Mutating a minibinder against an Aminipila NTP transferase domain

The target was an NTP transferase domain-containing protein from Aminipila; the sequence used may cover just one domain of it.

Target sequence: MKNRINMILLAAGNSRRFGSNKLLTEYNGKLLYQYTFDIVAKVSQWLTNNKVDYSIYTVSQYKEILIQAEKNNYAAIENHKPEQGIAYSIKLGIESHSDFTQNTAALTPYEREKYLFFVCDQPLLRSESVIDLISVYLNSDKSMGCLSYKNRMGNPCIFDDECIPDLLKLKGDKGGKKIILQNQSNTLTVQVEDEKELFDVDDIADFKKLHEFGRKNSPTK

Starting binder, a three-helix design of 63 residues: MNLTEDQRQQLLFAFAELKRELHRLFRAWGGSTEEEARRFEATPEYKRAVRRYLARFARIIAQ

Structure prediction before any mutation:
Amino acid sequence: MKNRINMILLAAGNSRRFGSNKLLTEYNGKLLYQYTFDIVAKVSQWLTNNKVDYSIYTVSQYKEILIQAEKNNYAAIENHKPEQGIAYSIKLGIESHSDFTQNTAALTPYEREKYLFFVCDQPLLRSESVIDLISVYLNSDKSMGCLSYKNRMGNPCIFDDECIPDLLKLKGDKGGKKIILQNQSNTLTVQVEDEKELFDVDDIADFKKLHEFGRKNSPTK
Amino acid sequence: MNLTEDQRQQLLFAFAELKRELHRLFRAWGGSTEEEARRFEATPEYKRAVRRYLARFARIIAQ
């Protein structure tokens, strides 16, 4: 089977509880979203070195993020309806990959596509953990996979293209993790060593905790 | 072709369902290699699945 890894960077959505656009807020001299962009650059280098085909799509309503995606040669996909939640961003990422509007299709069952969804609010995620997820997943028979810490499943999540009909039924603020939780027997998990890799920033309190992780004696979550 | 957002969503879903079906049929047929996939694509099972999709495509764009 021939695999392609479609990396979908979900950099959209409202930061209502944050009070501003959290993805454009600095942590340790970098904007929050840029940590995920740096991980994706390292992951794509690993994919190139291992001769695995890939594509990179960035979905956002924010002009600044779309401009940076273009500079990185990532496909920049504008989300004109960010109020429709993360499910709409997922659909846009999937839609932008396919030429489904023509009465022709690339219809070989030999070619398999995997969809790897990143949320851009996990600045402590390590590229090594993502590479481990991809490597173990591609050698498994599982239809989906994610990172985990003990019993907690987190992003990024990876899906075989046979899961796309289920992803397209998501609504509102329900993401790929909803499908993972409903299908745990078909899910590969890869343990991270540090729970902080799965820490996502949802509000100002979370951002303050993130700043404290940068200190020598930071509290452990 | 000027497609509504609803037509685009229906087409995307129909295309994804066709890919899911073809993968299931290919596994049930016992295929795993590129050459086996080419043989499978010549089978009546493959051609029936594609014809059903093309009929669904035609109905969606005619809405």
């Amino acid at each position: 089977m021939k695999n392609r890894i479609n990396m979908i960077l979900l950099a959209a959505g409202n930061s209502r509880r944050f009070g501003s656009n959290k993805l454009l807020t600095e942590y340790n001299g970098k904007l929050l979203y840029q940590y995920t962009f740096d991980i994706v650059a390292k992951v794509s280098q690993w994919l190139t070195n291992n001769k695995v085909d890939y594509s990179i799509y960035t979905v956002s309503q924010y002009k600044e993020i779309l401009i940076q995606a273009e500079k990185n040669n990532y496909a920049a996909i504008e989300n004109h309806k960010p109020e429709q939640g993360i499910a709409y961003s997922i659909k846009l990422g999937i839609e932008s990959h396919s030429d489904f509007t023509q009465n022709t299709a690339a219809l070989t069952p030999y070619e398999r596509e995997k969809y790897l969804f990143f949320v851009c609010d996990q600045p402590l995620l390590r590229s090594e953990s993502v590479i481990d997820l991809i490597s173990v997943y591609l050698n498994s028979d599982k239809s989906m996979g994610c990172l985990s810490y003990k019993n907690r499943m987190g992003n990024p999540c990876i899906f075989d293209d046979e899961c796309i009909p289920d992803l397209l039924k998501l609504k509102g603020d329900k993401g790929g993790k909803k499908i993972i939780l409903q299908n745990q027997s078909n899910t590969l998990t890869v343990q991270v060593e540090d729970e902080k890799e799965l820490f996502d920033v949802d509000d100002i309190a979370d951002f303050k905790k993130l700043h404290e992780f940068g200190r020598k004696n930071s509290p452990t979550k | 072709m000027n497609l509504t957002e609803d037509q685009r969503q229906q087409l995307l879903f129909a295309f994804a369902e066709l890919k899911r079906e073809l993968h299931r049929l290919f596994r049930a047929w016992g295929g795993s290699t590129e050459e086996e996939a080419r043989r499978f694509e010549a089978t009546p099972e493959y051609k029936r699945a594609v014809r059903r999709y093309l009929a669904r495509f035609a109905r969606i764009i005619a809405q």

The site on the target comprised a helix bearing K91 and E95, a long loop from S98 to Y110, and the stretch from D161 to K169, which mixes charged and nonpolar side chains. All structures and binding outcomes here were computed, not measured. Each step mutated the current lead, the best design up to that point and initially the starting binder. Mutated positions always belong to the binder.

Step 1. R20→V + A37→F. In helix 1, R20 formed a salt bridge with the target's D166, hydrogen-bonded to the E162 backbone and lay against P165; A37, in helix 2, touched the target's P109 and Y110. The variant seemed, by prediction, to bind far less strongly than the current lead. V20 kept only the packing, and although F37 retained alanine's partners, the binder's L22, F26 and F40 lost contacts with the long loop. Lost charge pairing, crowding by the new ring, or both may have been responsible.

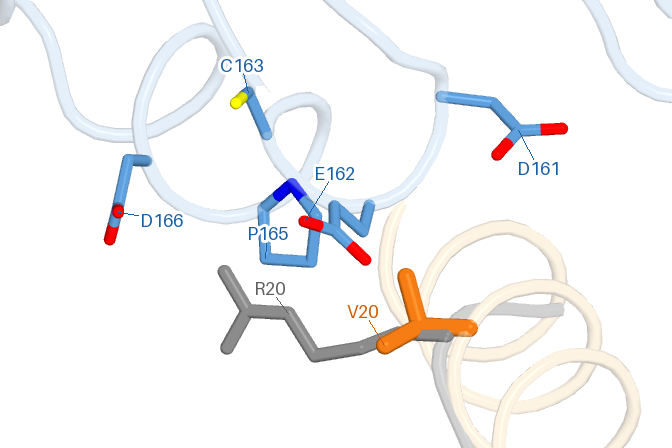
R20→V near the target's E162, P165 and D166, with the old side chain gray, the new one orange and target residues blue. Each close-up shows one of several predicted models, with close polar atoms joined by dashes; a bond that most other predictions lack is treated as absent in the text.

Step 2. F13→Y + F40→T. F13 rested on the target's P165, L168 and K169, and F40 on P109. With these mutations in place, the current lead was expected to remain the better binder. Y13 kept the same partners, while T40 made no lasting contact. Uncovering P109 was a plausible cost, though the added hydroxyl at position 13 could also have mattered.

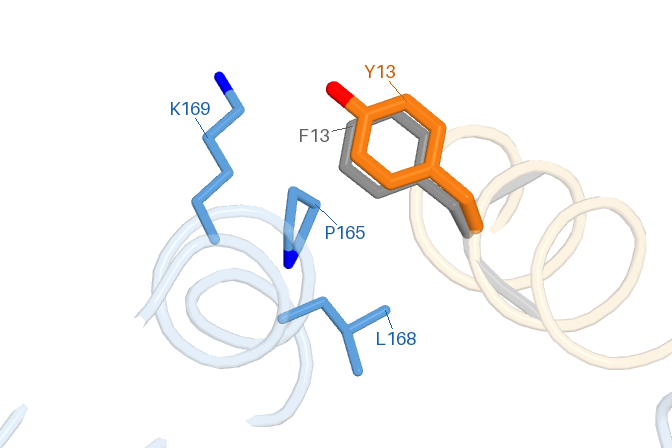
F13→Y beside the target's P165, L168 and K169.

Step 3. L12→K + F13→L. L12 sat among the target's E95, F100 and L168, next to the patch covered by F13. The modelled complex bound far less tightly than the current lead's. No reliable binding arrangement emerged, so new contacts could not be assigned. A charge in a largely nonpolar spot and the loss of the neighboring ring were both possible causes.

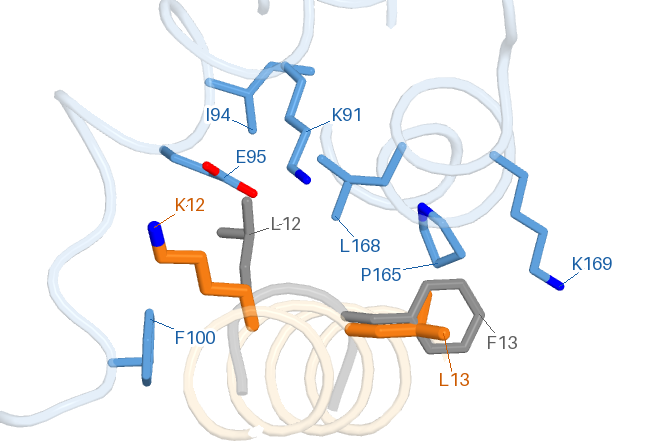
L12→K + F13→L with the target's E95, F100, P165 and L168.

Step 4. L12→V + A37→I. These replaced the leucine against the target's F100 and L168 and the alanine against P109 and Y110. Predicted binding came out about as strong as the current lead's, and the lead was kept. V12 held E95 and F100, trading L168 for S98, while I37 touched only Y110. A smaller nonpolar residue at 12 appeared tolerable, at least in this pairing.

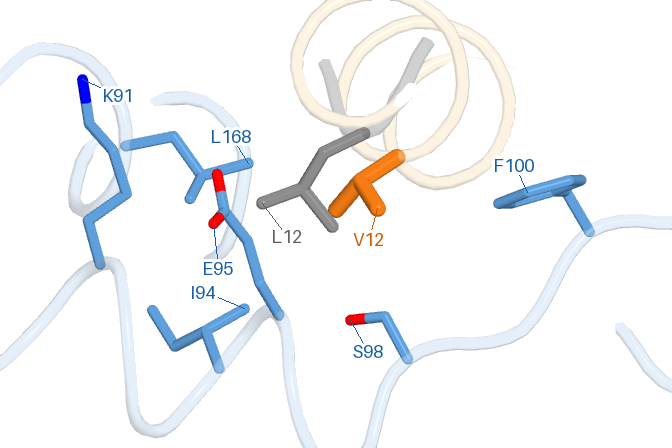
L12→V among the target's E95, S98, F100 and L168.

Step 5. F15→R + A16→Y. F15 contacted the target's S98, F100 and L107, and A16 faced I164 and P165. In the model, the variant seemed to bind about as strongly as the current lead, which stayed. R15 kept F100 and L107 and hydrogen-bonded to the T104 backbone. Y16 additionally reached I94 and S98 and hydrogen-bonded to Y115. The cost of removing water from these polar groups may have offset their new contacts.

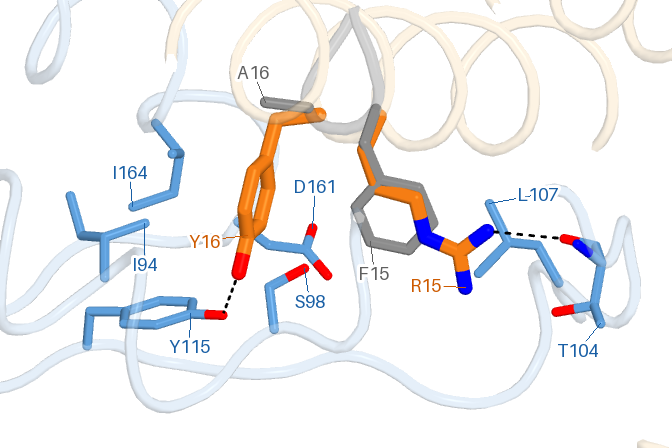
F15→R + A16→Y with the target's I94, T104, L107, Y115 and I164.

Step 6. E5→D + L12→M. E5, early in helix 1, grazed the target's K81 and Y88; L12 lay against E95, F100 and L168. Were these mutations adopted, the current lead was predicted to be the better binder. D5 brushed only K81, M12 added K91 to leucine's partners, and the binder's L3 left T101. The contacts gave no clear explanation, although aspartate's weaker preference for helices may have contributed.

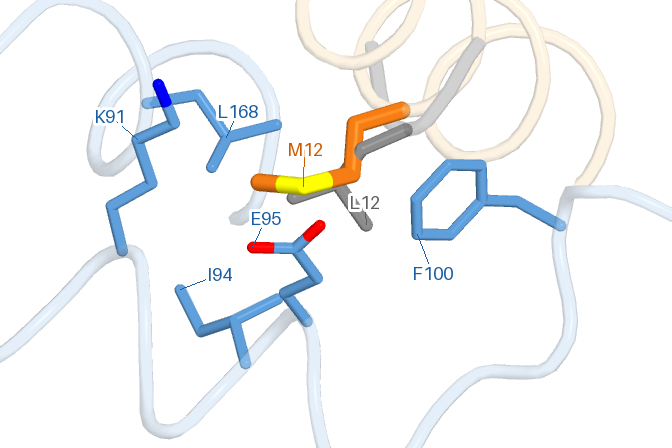
L12→M with the target's K91, E95, F100 and L168.

Step 7. E5→Q + L11→E. E5 had only its light contacts with the target's K81 and Y88, while L11 leaned on F100. The variant's complex was computed to bind far less tightly than the current lead's. Q5 behaved much like glutamate. E11 hydrogen-bonded to Q102, but the binder's positions 8, 11 and 12 all lost F100, suggesting that a polar bond was poor compensation for exposing that aromatic ring.

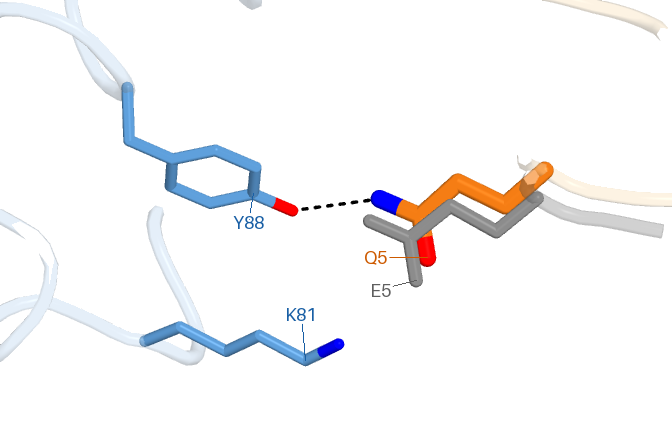
E5→Q near the target's K81 and Y88.

Step 8. M1→Y + E34→N. The binder's terminal M1 skimmed the target's T101, and E34 in helix 2 lay on Y110. When binding was modelled, the variant bound less strongly than the current lead. Y1 found no stable partner and N34 stayed on Y110. Such small contact changes did not account for the drop.

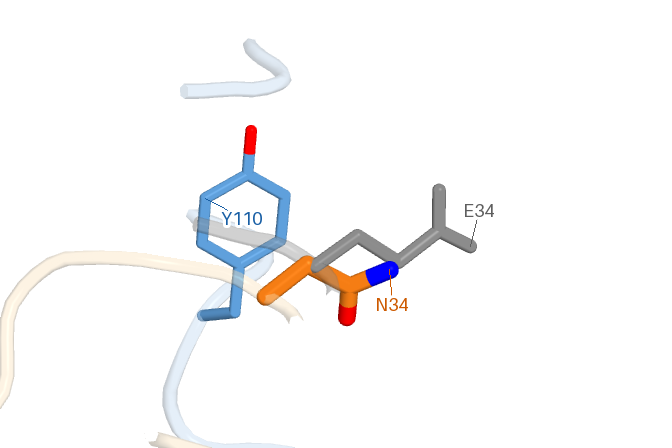
E34→N beside the target's Y110.

Step 9. L18→H + E41→M. L18 in helix 1 touched the target's L107; E41 in helix 2 hydrogen-bonded to T108 and lay against T108 and P109. It seemed from the prediction that the variant bound more strongly, and it became the current lead. H18 settled on A105 and hydrogen-bonded to its backbone, and the binder's L54 also reached A105. M41 kept the packing without the hydrogen bond. Backbone anchoring or an uncharged cover for P109 could have helped; the two were not tested apart.

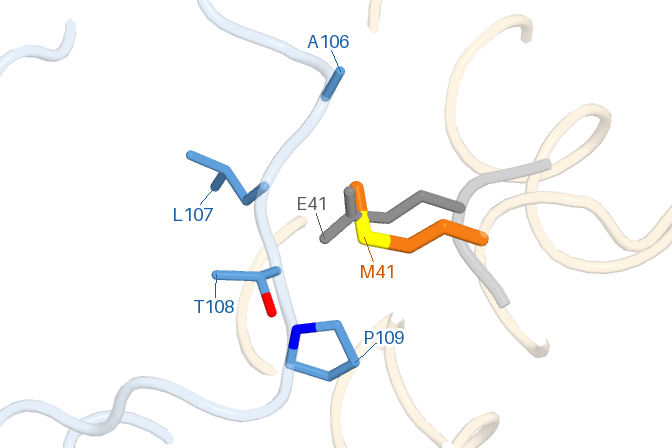
E41→M along the target's loop from A106 to P109.

Step 10. Q9→S + R24→Q. In the current lead, Q9 only grazed the target's K91 and E95, and R24 had no persistent partner. With these mutations, the current lead was expected to be outperformed, so both were carried forward. S9 hydrogen-bonded to K91, the binder's L12 gained contact with that lysine, and Q24 brushed E162. The short serine may have let K91 settle closer, though its share of the gain was not isolated.

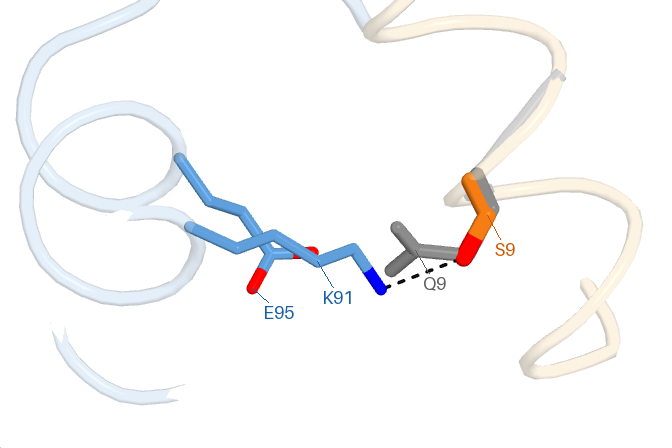
Q9→S near the target's K91 and E95.

Step 11. L12→P + F13→R. L12 now touched the target's K91, E95, F100 and L168, while F13 still covered P165, L168 and K169. The predicted complex bound far less tightly than the current lead's. P12 kept only F100 and L168, and R13 lost the ring's packing and sat near the like-charged K169. The binder's R8 and S9 also lost their polar links to E95 and K91. Proline probably distorted helix 1, with charge repulsion a possible further cost.

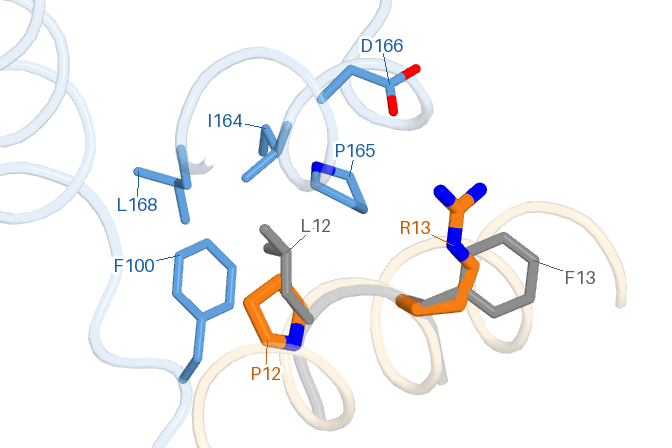
L12→P + F13→R, with the old binder laid onto the new pose, near the target's F100, P165 and L168.

Step 12. F13→H + Y53→F. F13 occupied the target's patch around P165 and L168, and Y53 in helix 3 rested on A105. Computed binding was far weaker for the variant than for the current lead. H13 merely skimmed L168, F53 only grazed T104, and the binder's H18 lost its hold on A105. The smaller, more polar histidine probably covered the patch poorly, but loosening around A105 could have mattered as much.

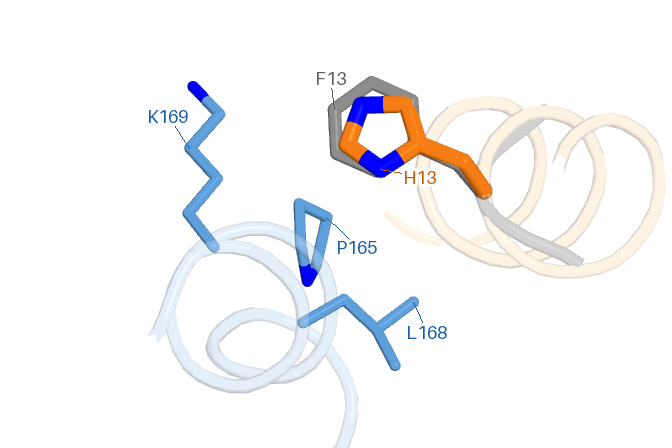
F13→H by the target's P165, L168 and K169.

Step 13. F15→H + H23→I. F15 lay on the target's F100 and L107; H23 touched P109 and R112 and hydrogen-bonded to R112 and D161. The variant appeared in the model to bind more strongly, and it took over as the current lead. H15 kept F100 and added a hydrogen bond to T104. I23 lay against R112 and E162, and the binder's K19 gained a hydrogen bond to the E111 backbone. These new links may have outweighed those surrendered, though neither mutation could be credited alone.

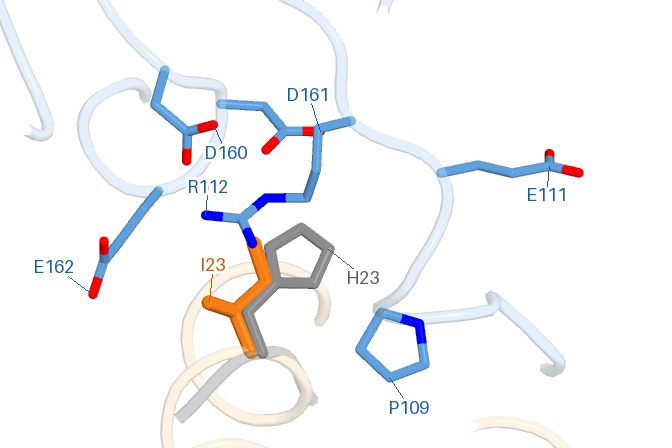
H23→I among the target's P109, E111, R112, D161 and E162.

Step 14. A16→P + Y53→M. A16 faced the target's I164 and P165 from the middle of helix 1, and Y53 lay on A105. If these mutations went ahead, the current lead was predicted to be much the better binder. The variant could not be placed on the target with confidence. Since tyrosine had been accommodated at 16, proline's disruption of the helix was a likelier problem than size, and losing Y53 may have added to it.

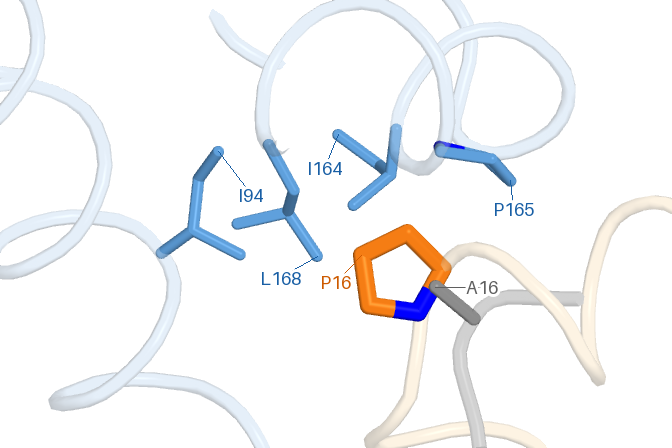
A16→P, with the variant laid onto the earlier design's pose, near the target's I164, P165 and L168.

Step 15. E34→M + Y46→T. E34 touched the target's Y110, and Y46 in helix 3 hydrogen-bonded to the L107 backbone. The modelled complex bound about as tightly as the current lead's, so the lead was retained. M34 stayed on Y110, T46 made no lasting contact, and the binder's H18 lost A105 while H15 gained L107. The lost hydrogen bonds were apparently either dispensable or offset by the new packing.

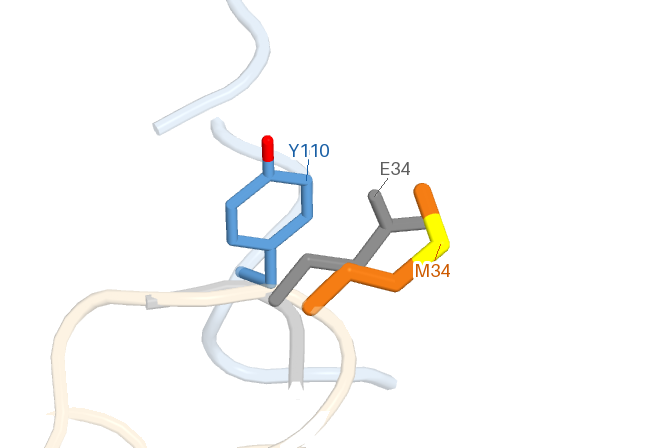
E34→M against the target's Y110.

The best design overall came from step 13 and carried Q9→S + F15→H + L18→H + H23→I + R24→Q + E41→M. It was predicted to bind far better than the starting binder, with a confidently modelled interface.

Final sequence: MNLTEDQRSQLLFAHAEHKRELIQLFRAWGGSTEEEARRFMATPEYKRAVRRYLARFARIIAQ

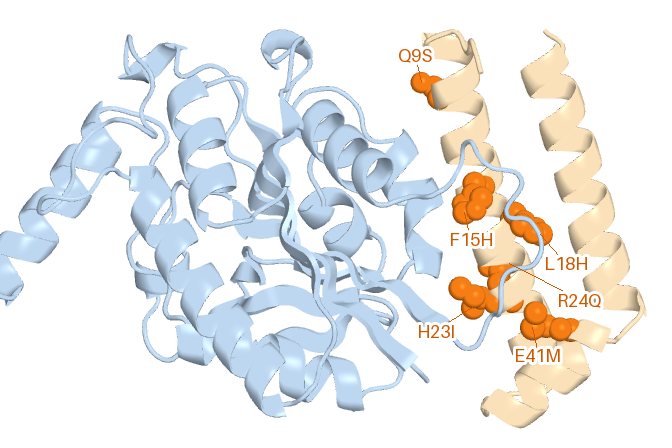
The final complex, with the target pale blue, the binder pale orange and side chains that differ from the start as orange spheres.

Although mutations were always paired, the predictions favored a consistent pattern. Helix 1 carried most of the interface, with nonpolar binder residues at 11 and 12 against the target's F100 and phenylalanine at 13 over P165 and L168. Around them, the favored design paired the binder's R8, K19 and R20 with the target's E95, D161 and D166, and offered a small hydrogen-bonding residue at 9 to K91. Along the target's long loop, the predictions favored binder histidines at 15 and 18 for T104 and A105, Y53 on A105, and nonpolar cover for P109 from F26, A37, F40 and M41. Isoleucine suited binder position 23, beside the target's R112 and E162. They disfavored variants that put proline within helix 1 or charge at 11 to 13, or that replaced F13, R20, F40 or Y53.